# Swapping residues in a nanobody against a cold shock domain-containing protein

The target is a cold shock domain-containing protein from Acidimicrobiia, possibly just one domain of it.

Target sequence: MGAAPLEATVVEFDREVGLGVVVTDDGERLGFHSTAIADGSRDIAVGSRVLIGLAAAHAGTVEASPVTPVPGT

Starting nanobody: QVQLVESGGGLVQAGGSLRLSCAASGFKYRIYVEHWYRQAPGKEREWVAAIGGRGGVTHYADSVKGRFTISRDNAKNTVYLQMNSLKPEDTAVYYCNVFEFSLVSAQYDYWGQGTQVTVSS

The predicted pose of the binder on its target:
């Protein structure tokens, strides 16, 4: 899916279970899996600014994928 | 079961302050975010602020930055919205919202009943 990337902030991330939540600049809430983190690290700091794509998920919901850290913002 | 109870709304003069509370219980999963939204009559619901479930990170709409502060008291399972320098345009029903994300990519979205904030000029 070729959606334009959205700016968001990582507001929750649990490394142990590999799940997180981002909030876009307009307040949309999206879950993400650690495997969606674009640098392959499966880790990201809470508070990080990211660019996100949107991907279809279970039961017609939407997840953030990919999740790309934005340097210096 | 998840339960959300807002309180702390009321009538206040412009320039005044209020503190809203959202008492939350019954969360099933570890990954959740708490939000405040507001809705003025005849307008669409507007996002105000977010706080991570463990209280570490906050995020604010531009219209409230510097005036509103979201915080969490983990001992009381309560999220607060401290509203300072209130303006008549802040008049709205304020809703607490919880978004949970589970291991099976299930998403859950819970809303309280709302608390009225009215700011007179």
């Amino acid at each position: 899916m070729g959606a334009a990337p959205l700016e968001a902030t990582v507001v929750e991330f649990d490394r142990e279970v590999g799940l997180g939540v981002v909030v876009t600049d307009d307040g949309e809430r999206l879950g993400f899996h650690s495997t969606a983190i674009a640098d392959g690290s499966r880790d990201i700091a809470v508070g990080s600014r990211v660019l996100i794509g949107l991907a279809a998920a279970h039961a017609g919901t939407v997840e953030a994928s990919p999740v790309t850290p934005v340097p210096g913002t | 079961q998840v339960q959300l109870v807002e309180s702390g709304g009321g009538l206040v003069q412009a320039g005044g302050s209020l503190r809203l509370s959202c008492a939350a219980s019954g969360f099933k999963y570890r990954i959740y975010v708490e939000h405040w939204y507001r809705q003025a009559p005849g307008k669409e619901r507007e996002w105000v602020a977010a706080i991570g479930g463990r209280g570490g990170v906050t995020h604010y709409a531009d219209s409230v930055k510097g005036r509103f502060t979201i915080s969490r008291d983990n001992a009381k399972n309560t999220v607060y919205l401290q509203m300072n320098s209130l303006k008549p345009e802040d008049t709205a029903v304020y809703y607490c919202n919880v978004f949970e994300f589970s291991l099976v990519s299930a998403q859950y979205d819970y809303w309280g009943q709302g608390t009225q904030v009215t700011v007179s000029s």

The site lies mostly on the target's strands. A hydrophobic patch including Val11, Leu19, Val21 and Val23 meets the nanobody's Ile31, Val33, Trp47, Phe99 and Phe101. The target's acidic Glu12, Asp14 and Glu16 pair with arginines in the binding loops CDR1 and CDR2, while its Arg29 engages both CDR3 and the framework.

Every structure and binding outcome here comes from prediction, not measurement. Each mutant is built on the best design so far, called the template, and compared with it.

## V33F

The CDR1 swap V33F is predicted to be harmful. In the template, Val33 rests against the target's Val11 and Val21. The mutant cannot be placed reliably on the target, so its contacts are unknown, but an aromatic ring may be too bulky for the space that valine fills.

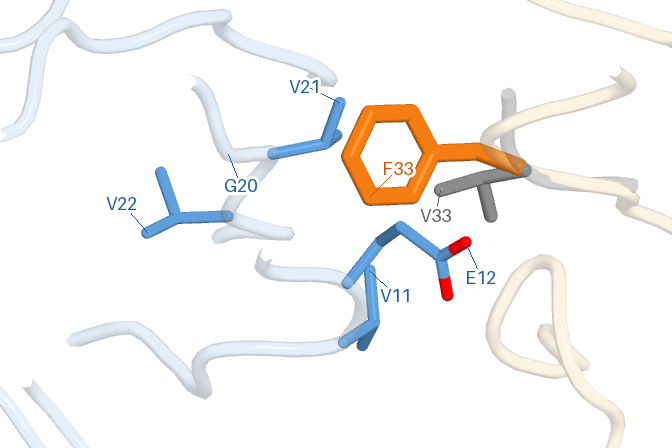
V33F overlaid on the template's pose near target Val11 and Val21, with the old side chain gray, the new one orange and target residues blue. The close-ups each come from a single predicted structure, whose polar contacts are dashed; the discussion ignores those that don't recur across predictions.

## S105F

S105F, in CDR3, is predicted to be harmless but brings no gain, so serine stays. Ser105 hydrogen-bonds to target His33 and touches target His58, whereas phenylalanine lies against target Leu19 and His33. The new packing may roughly repay the lost hydrogen bond.

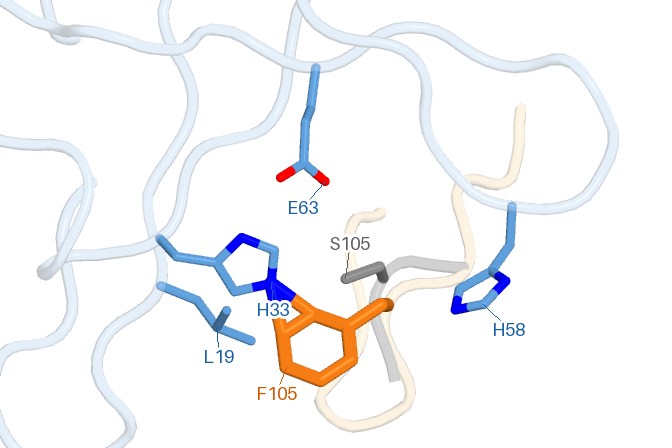
S105F with target Leu19, His33, His58 and Glu63.

## I31L, Y32D and D109E

With I31L, Y32D and D109E together, predicted affinity falls. In the template, Ile31 fits against target Asp14, Val17, Leu19 and Gly20, Tyr32 grazes target Glu12, and Asp109 forms a salt bridge with target Arg29. The mutant has no dependable pose. Adding an aspartate near an acidic surface could cause repulsion, but no single swap can be blamed.

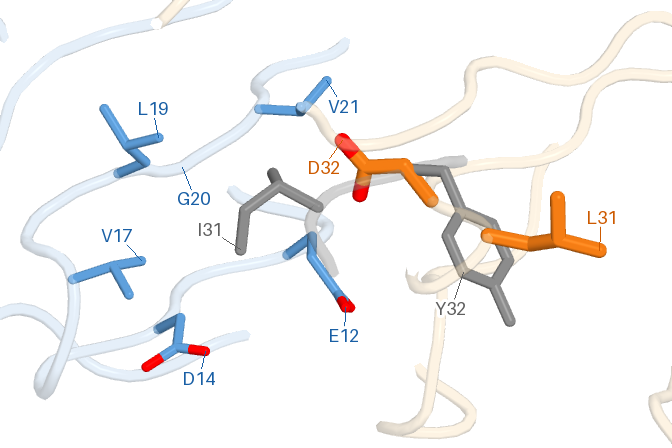
I31L and Y32D overlaid on the template's pose near target Glu12, Asp14, Val17 and Leu19.

## R54P

The predicted effect of R54P in CDR2 is negative. Arg54 forms a salt bridge with target Glu12 and a hydrogen bond to the backbone of target Phe13, while the mutant's placement is uncertain. Proline restricts the backbone and lacks an amide hydrogen, either of which could disturb this loop.

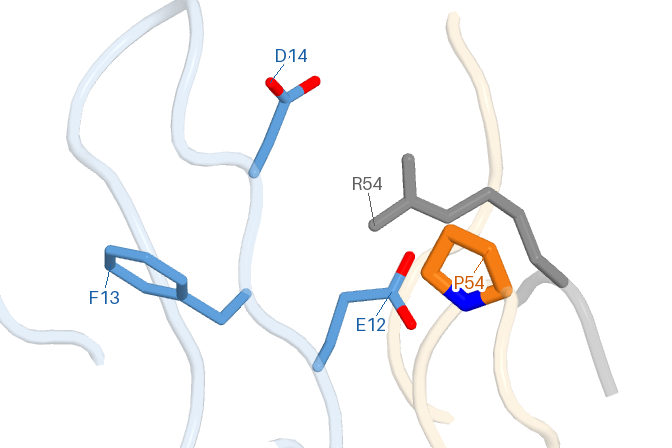
R54P overlaid on the template's pose beside target Glu12, Phe13 and Asp14.

## G55S

With G55S, predicted affinity rises sharply. Gly55 has no lasting contact with the target. Ser55 hydrogen-bonds to the backbone of target Val11, engages target Glu12 through both its backbone and its side chain, and touches target Val46. Elsewhere, binder His59 gains hydrogen bonds to the target's Asp25 and Thr24 backbone.

A small hydroxyl side chain seems well suited to reach these polar groups without crowding them. This mutant becomes the template.

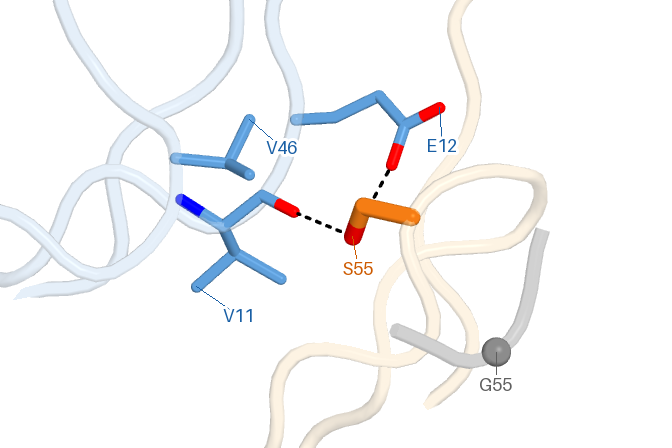
G55S near target Val11, Glu12 and Val46, with the old binder overlaid on the new pose.

## F101V

F101V is computed to be strongly unfavorable. Phe101 in CDR3 spreads across the target's Leu19, Gly31, Phe32, His33 and Glu63, and with valine no trustworthy pose emerges. Valine is also hydrophobic, but probably too short to cover the same surface.

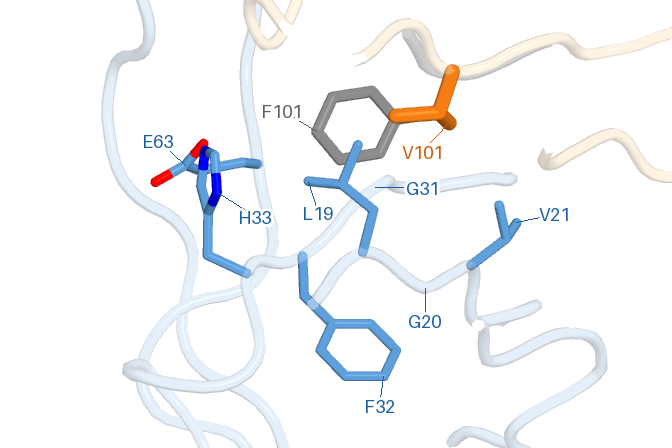
F101V among target Leu19, Gly31, Phe32, His33 and Glu63.

## S55Y and S105H

When S55Y is paired with S105H, the modelled interface deteriorates badly. Tyr55 still touches target Val46 but loses serine's hydrogen bonds to target Val11 and Glu12. His105 gives up the bond to target His33 and finds no stable partner, and binder His59 loses its bond to the target's Thr24 backbone. The broken network at position 55 is a plausible cause, although the swaps are not tested separately.

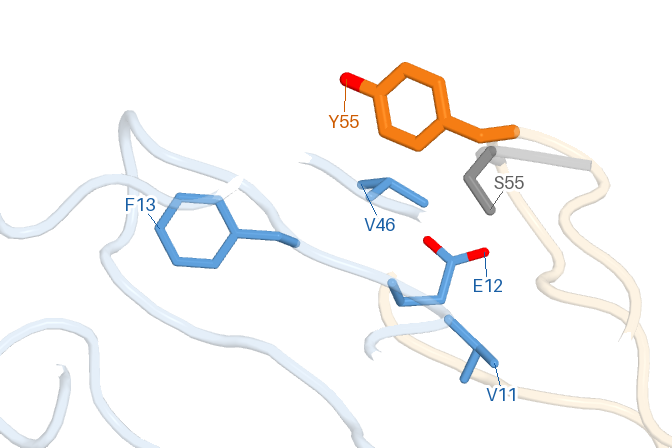
S55Y with target Val11, Glu12, Phe13 and Val46.

## R30T, F99V and L103P

The combination of R30T, F99V and L103P is predicted to be harmful. Thr30 loses arginine's salt bridges to target Asp14 and Glu16. Val99 still meets target Arg29 but no longer reaches Val21, and Pro103 only skims target Val17, Leu19 and His33, where leucine lay against Val17 and Leu19. Binder Phe101 also trades target Leu19 and Phe32 for Val21 and Leu30. Each swap gives up contact, so any of them could contribute.

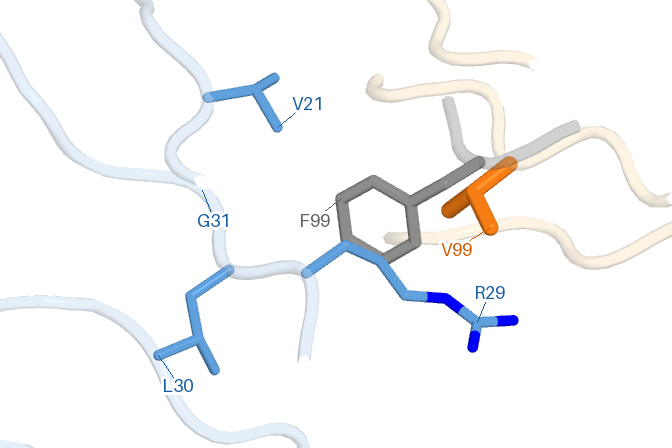
F99V with target Val21, Arg29, Leu30 and Gly31.

## R54S, H59I and V104S

Together, R54S, H59I and V104S are predicted to be helpful. In this template Arg54 forms its salt bridge with target Asp14. Ser54 trades that for a side-chain hydrogen bond to target Glu12, while keeping its backbone bond there. Ile59 gives up histidine's hydrogen bonds to target Val23, Thr24 and Asp25, and nestles against target Thr9, Val11 and Val23. Position 104 goes from brushing target His58 to no regular contact, and binder Val57 leaves target Val11.

Isoleucine plausibly suits this valine-rich surface, but the gain belongs to the set. All three swaps enter the template.

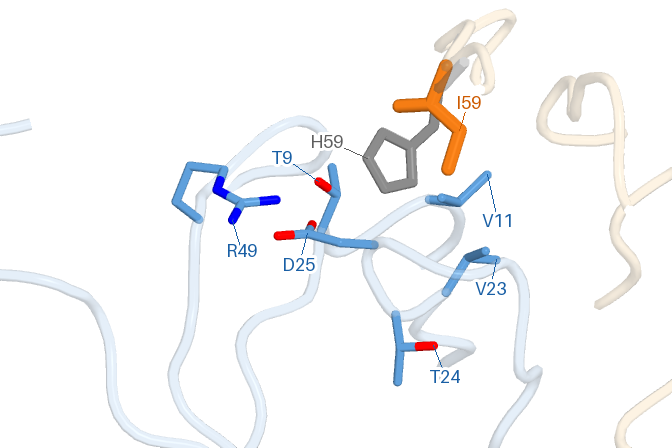
H59I with target Thr9, Val11, Val23, Thr24 and Asp25.

## G53S and S105L

For G53S with S105L, the predicted effect is negative. Ser53 keeps glycine's backbone hydrogen bond to target Glu12, while Leu105 leans on target His33 instead of hydrogen-bonding to it. Binder His35 and Val57 even gain contact with target Val23 and Val11, respectively. These contacts do not clearly explain the decline.

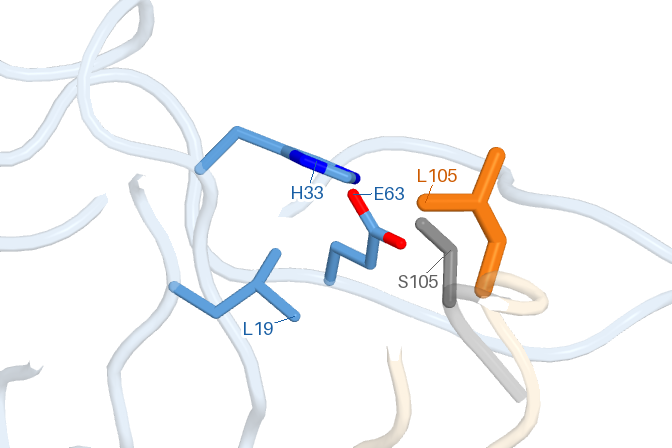
S105L with target Leu19, His33 and Glu63.

## V33Y and G53Y

With V33Y and G53Y, predicted affinity falls steeply. The template's Val33 sits against target Val11, Glu12 and Val21, and its Gly53 backbone bonds to that same Glu12. The mutant cannot be positioned with confidence. Crowding is a reasonable inference, as with V33F, since both swaps put large rings in place of small residues close to the target.

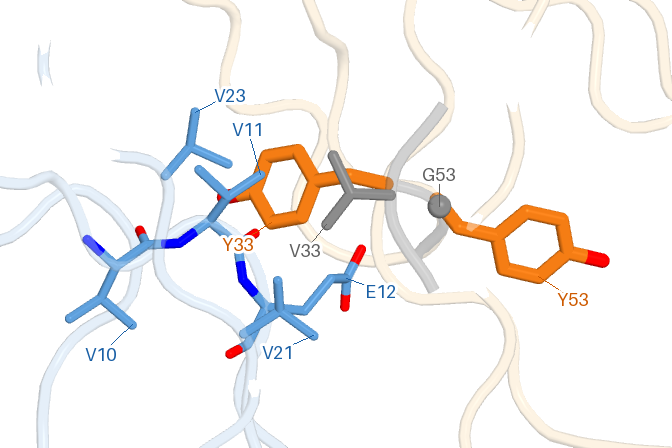
V33Y and G53Y overlaid on the template's pose near target Val11, Glu12, Val21 and Val23.

## F99M

F99M is computed to be unfavorable. Phe99 covers target Val21, Arg29 and Leu30, whereas methionine misses Leu30. Binder Tyr37 also loses its hydrogen bond to the target's Gly27 backbone, and binder Phe101 leaves target His33. A flat, rigid ring may support the neighboring contacts better than a flexible chain does.

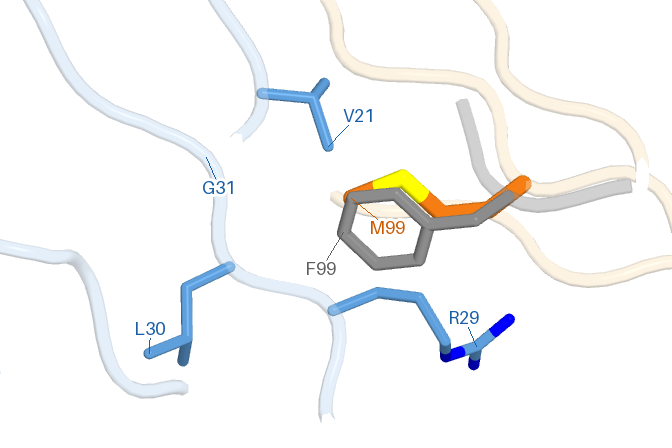
F99M with target Val21, Arg29, Leu30 and Gly31.

## Y29F and S105G

With Y29F and S105G, the modelled interface improves. Position 29 has no persistent target contact before or after. Gly105 loses serine's hydrogen bond to target His33 and only grazes target Glu63. Elsewhere, binder Gln107 gains a hydrogen bond to the target's Gly31 backbone, while Ser54 loses its side-chain bond to target Glu12 and Phe101 leaves target Glu63.

Glycine may let CDR3 settle differently, but the contacts explain the gain only partly, and Y29F could act indirectly. Both swaps are carried forward.

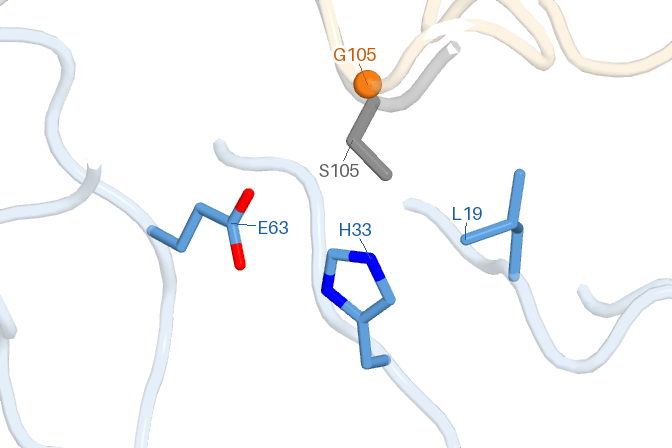
S105G with target Leu19, His33 and Glu63.

## S54R

Restoring arginine through S54R leaves predicted affinity about level, and the template keeps serine. Both residues bond to target Glu12 through their backbone, although the mutant loses the hydrogen bond from binder Asn97 to target Arg29. Alongside R54P, this suggests that backbone geometry matters more than charge at position 54.

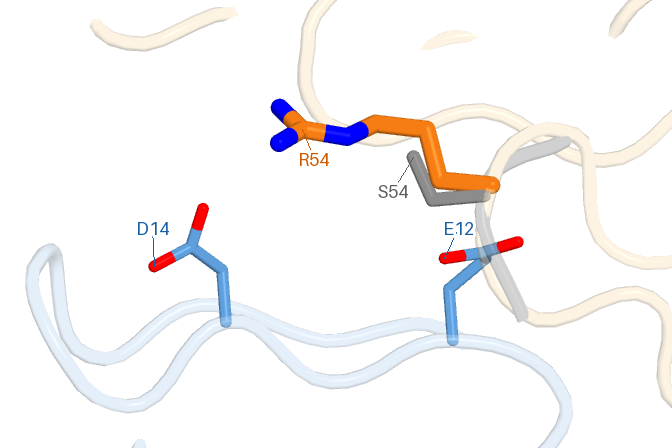
S54R beside target Glu12 and Asp14.

## S54G and I59H

S54G combined with I59H is predicted to be very harmful. Gly54 retains the backbone bond to target Glu12. His59 keeps target Thr9 and Val23 but lacks isoleucine's contact with Val11. In CDR3, Leu103 shifts from target Val17 to Leu19, and Gln107 exchanges its bond to target Gly31 for contact with Thr61. The result fits a preference for isoleucine at position 59, though glycine at 54 could also make the loop too flexible.

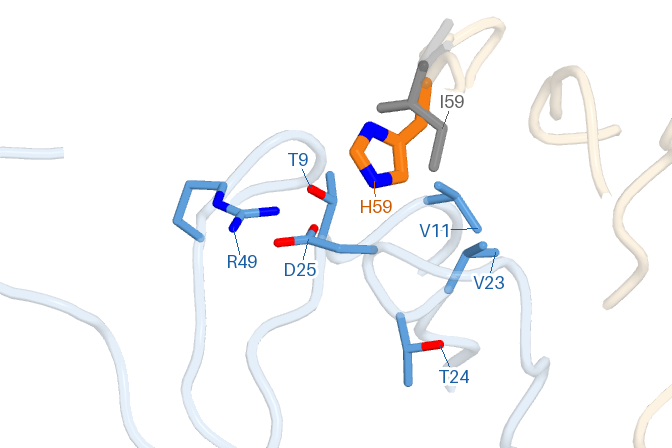
I59H with target Thr9, Val11, Val23, Thr24 and Asp25.

## I31L, S55K and Q107W

The predicted effect of I31L, S55K and Q107W is strongly negative. Leu31 keeps target Asp14 and Leu19 but trades Gly20 for Glu12 and Phe13. Lys55 touches target Val46 without any of serine's hydrogen bonds, and forms no salt bridge with target Glu12. Trp107 lies against target Val21 and Gly31, replacing glutamine's bonds to the Gly31 and Val62 backbone.

Binder Ser54 regains a bond to target Glu12, but the framework's Tyr37 and Trp47 lose contacts. The missing hydrogen bonds probably matter, though each swap's share is unknown.

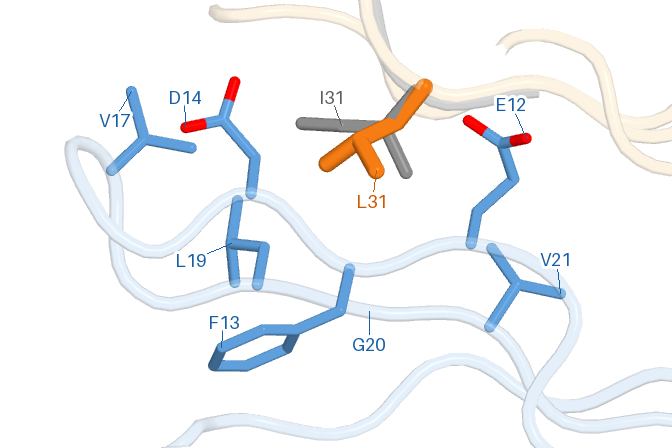
I31L with target Glu12, Phe13, Asp14, Leu19 and Gly20.

## The resulting design

The best design overall carries Y29F, R54S, G55S, H59I, V104S and S105G. Its interface is modelled with confidence and is computed to be far more favorable than the starting one.

Final nanobody: QVQLVESGGGLVQAGGSLRLSCAASGFKFRIYVEHWYRQAPGKEREWVAAIGGSSGVTIYADSVKGRFTISRDNAKNTVYLQMNSLKPEDTAVYYCNVFEFSLSGAQYDYWGQGTQVTVSS

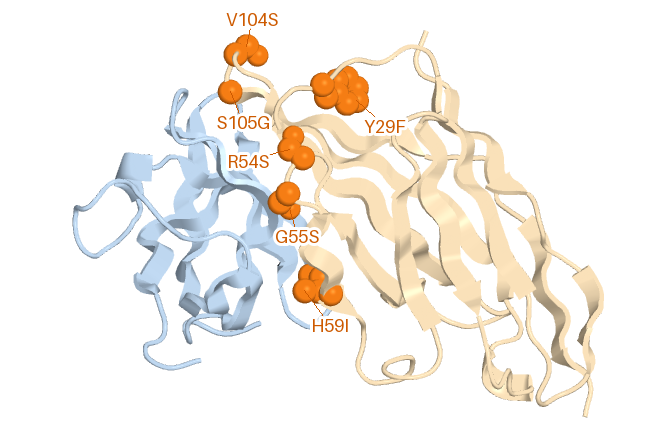
The whole final complex, with the target pale blue, the binder pale orange and side chains that differ from the start as orange spheres.

## What this target wants from a binder

In CDR2, the predictions favor serine at position 55, the only gain traced to a single swap. It joins the backbone of binder residues 53 and 54 in hydrogen-bonding to target Glu12. Position 54 accepts serine or arginine.

Over the hydrophobic patch, they favor branched aliphatic residues at binder positions 31, 33 and 59, and phenylalanine at 99 and 101, although the evidence for 31 and 59 comes only from combined swaps. The best model also keeps polar contacts: binder Arg30 with target Asp14 and Glu16, binder Tyr37, Asn97 and Asp109 with target Arg29, and binder Gln107 with the target's backbone. The hydrogen bond from position 105 appears dispensable, and the best design has glycine there.

The predictions argue against an aromatic ring at binder position 33, proline at 54, and losing the ring at 99 or 101. With less certainty, because other swaps accompany them, they also disfavor enlarging Gly53 or replacing Ser55 with a bulky side chain.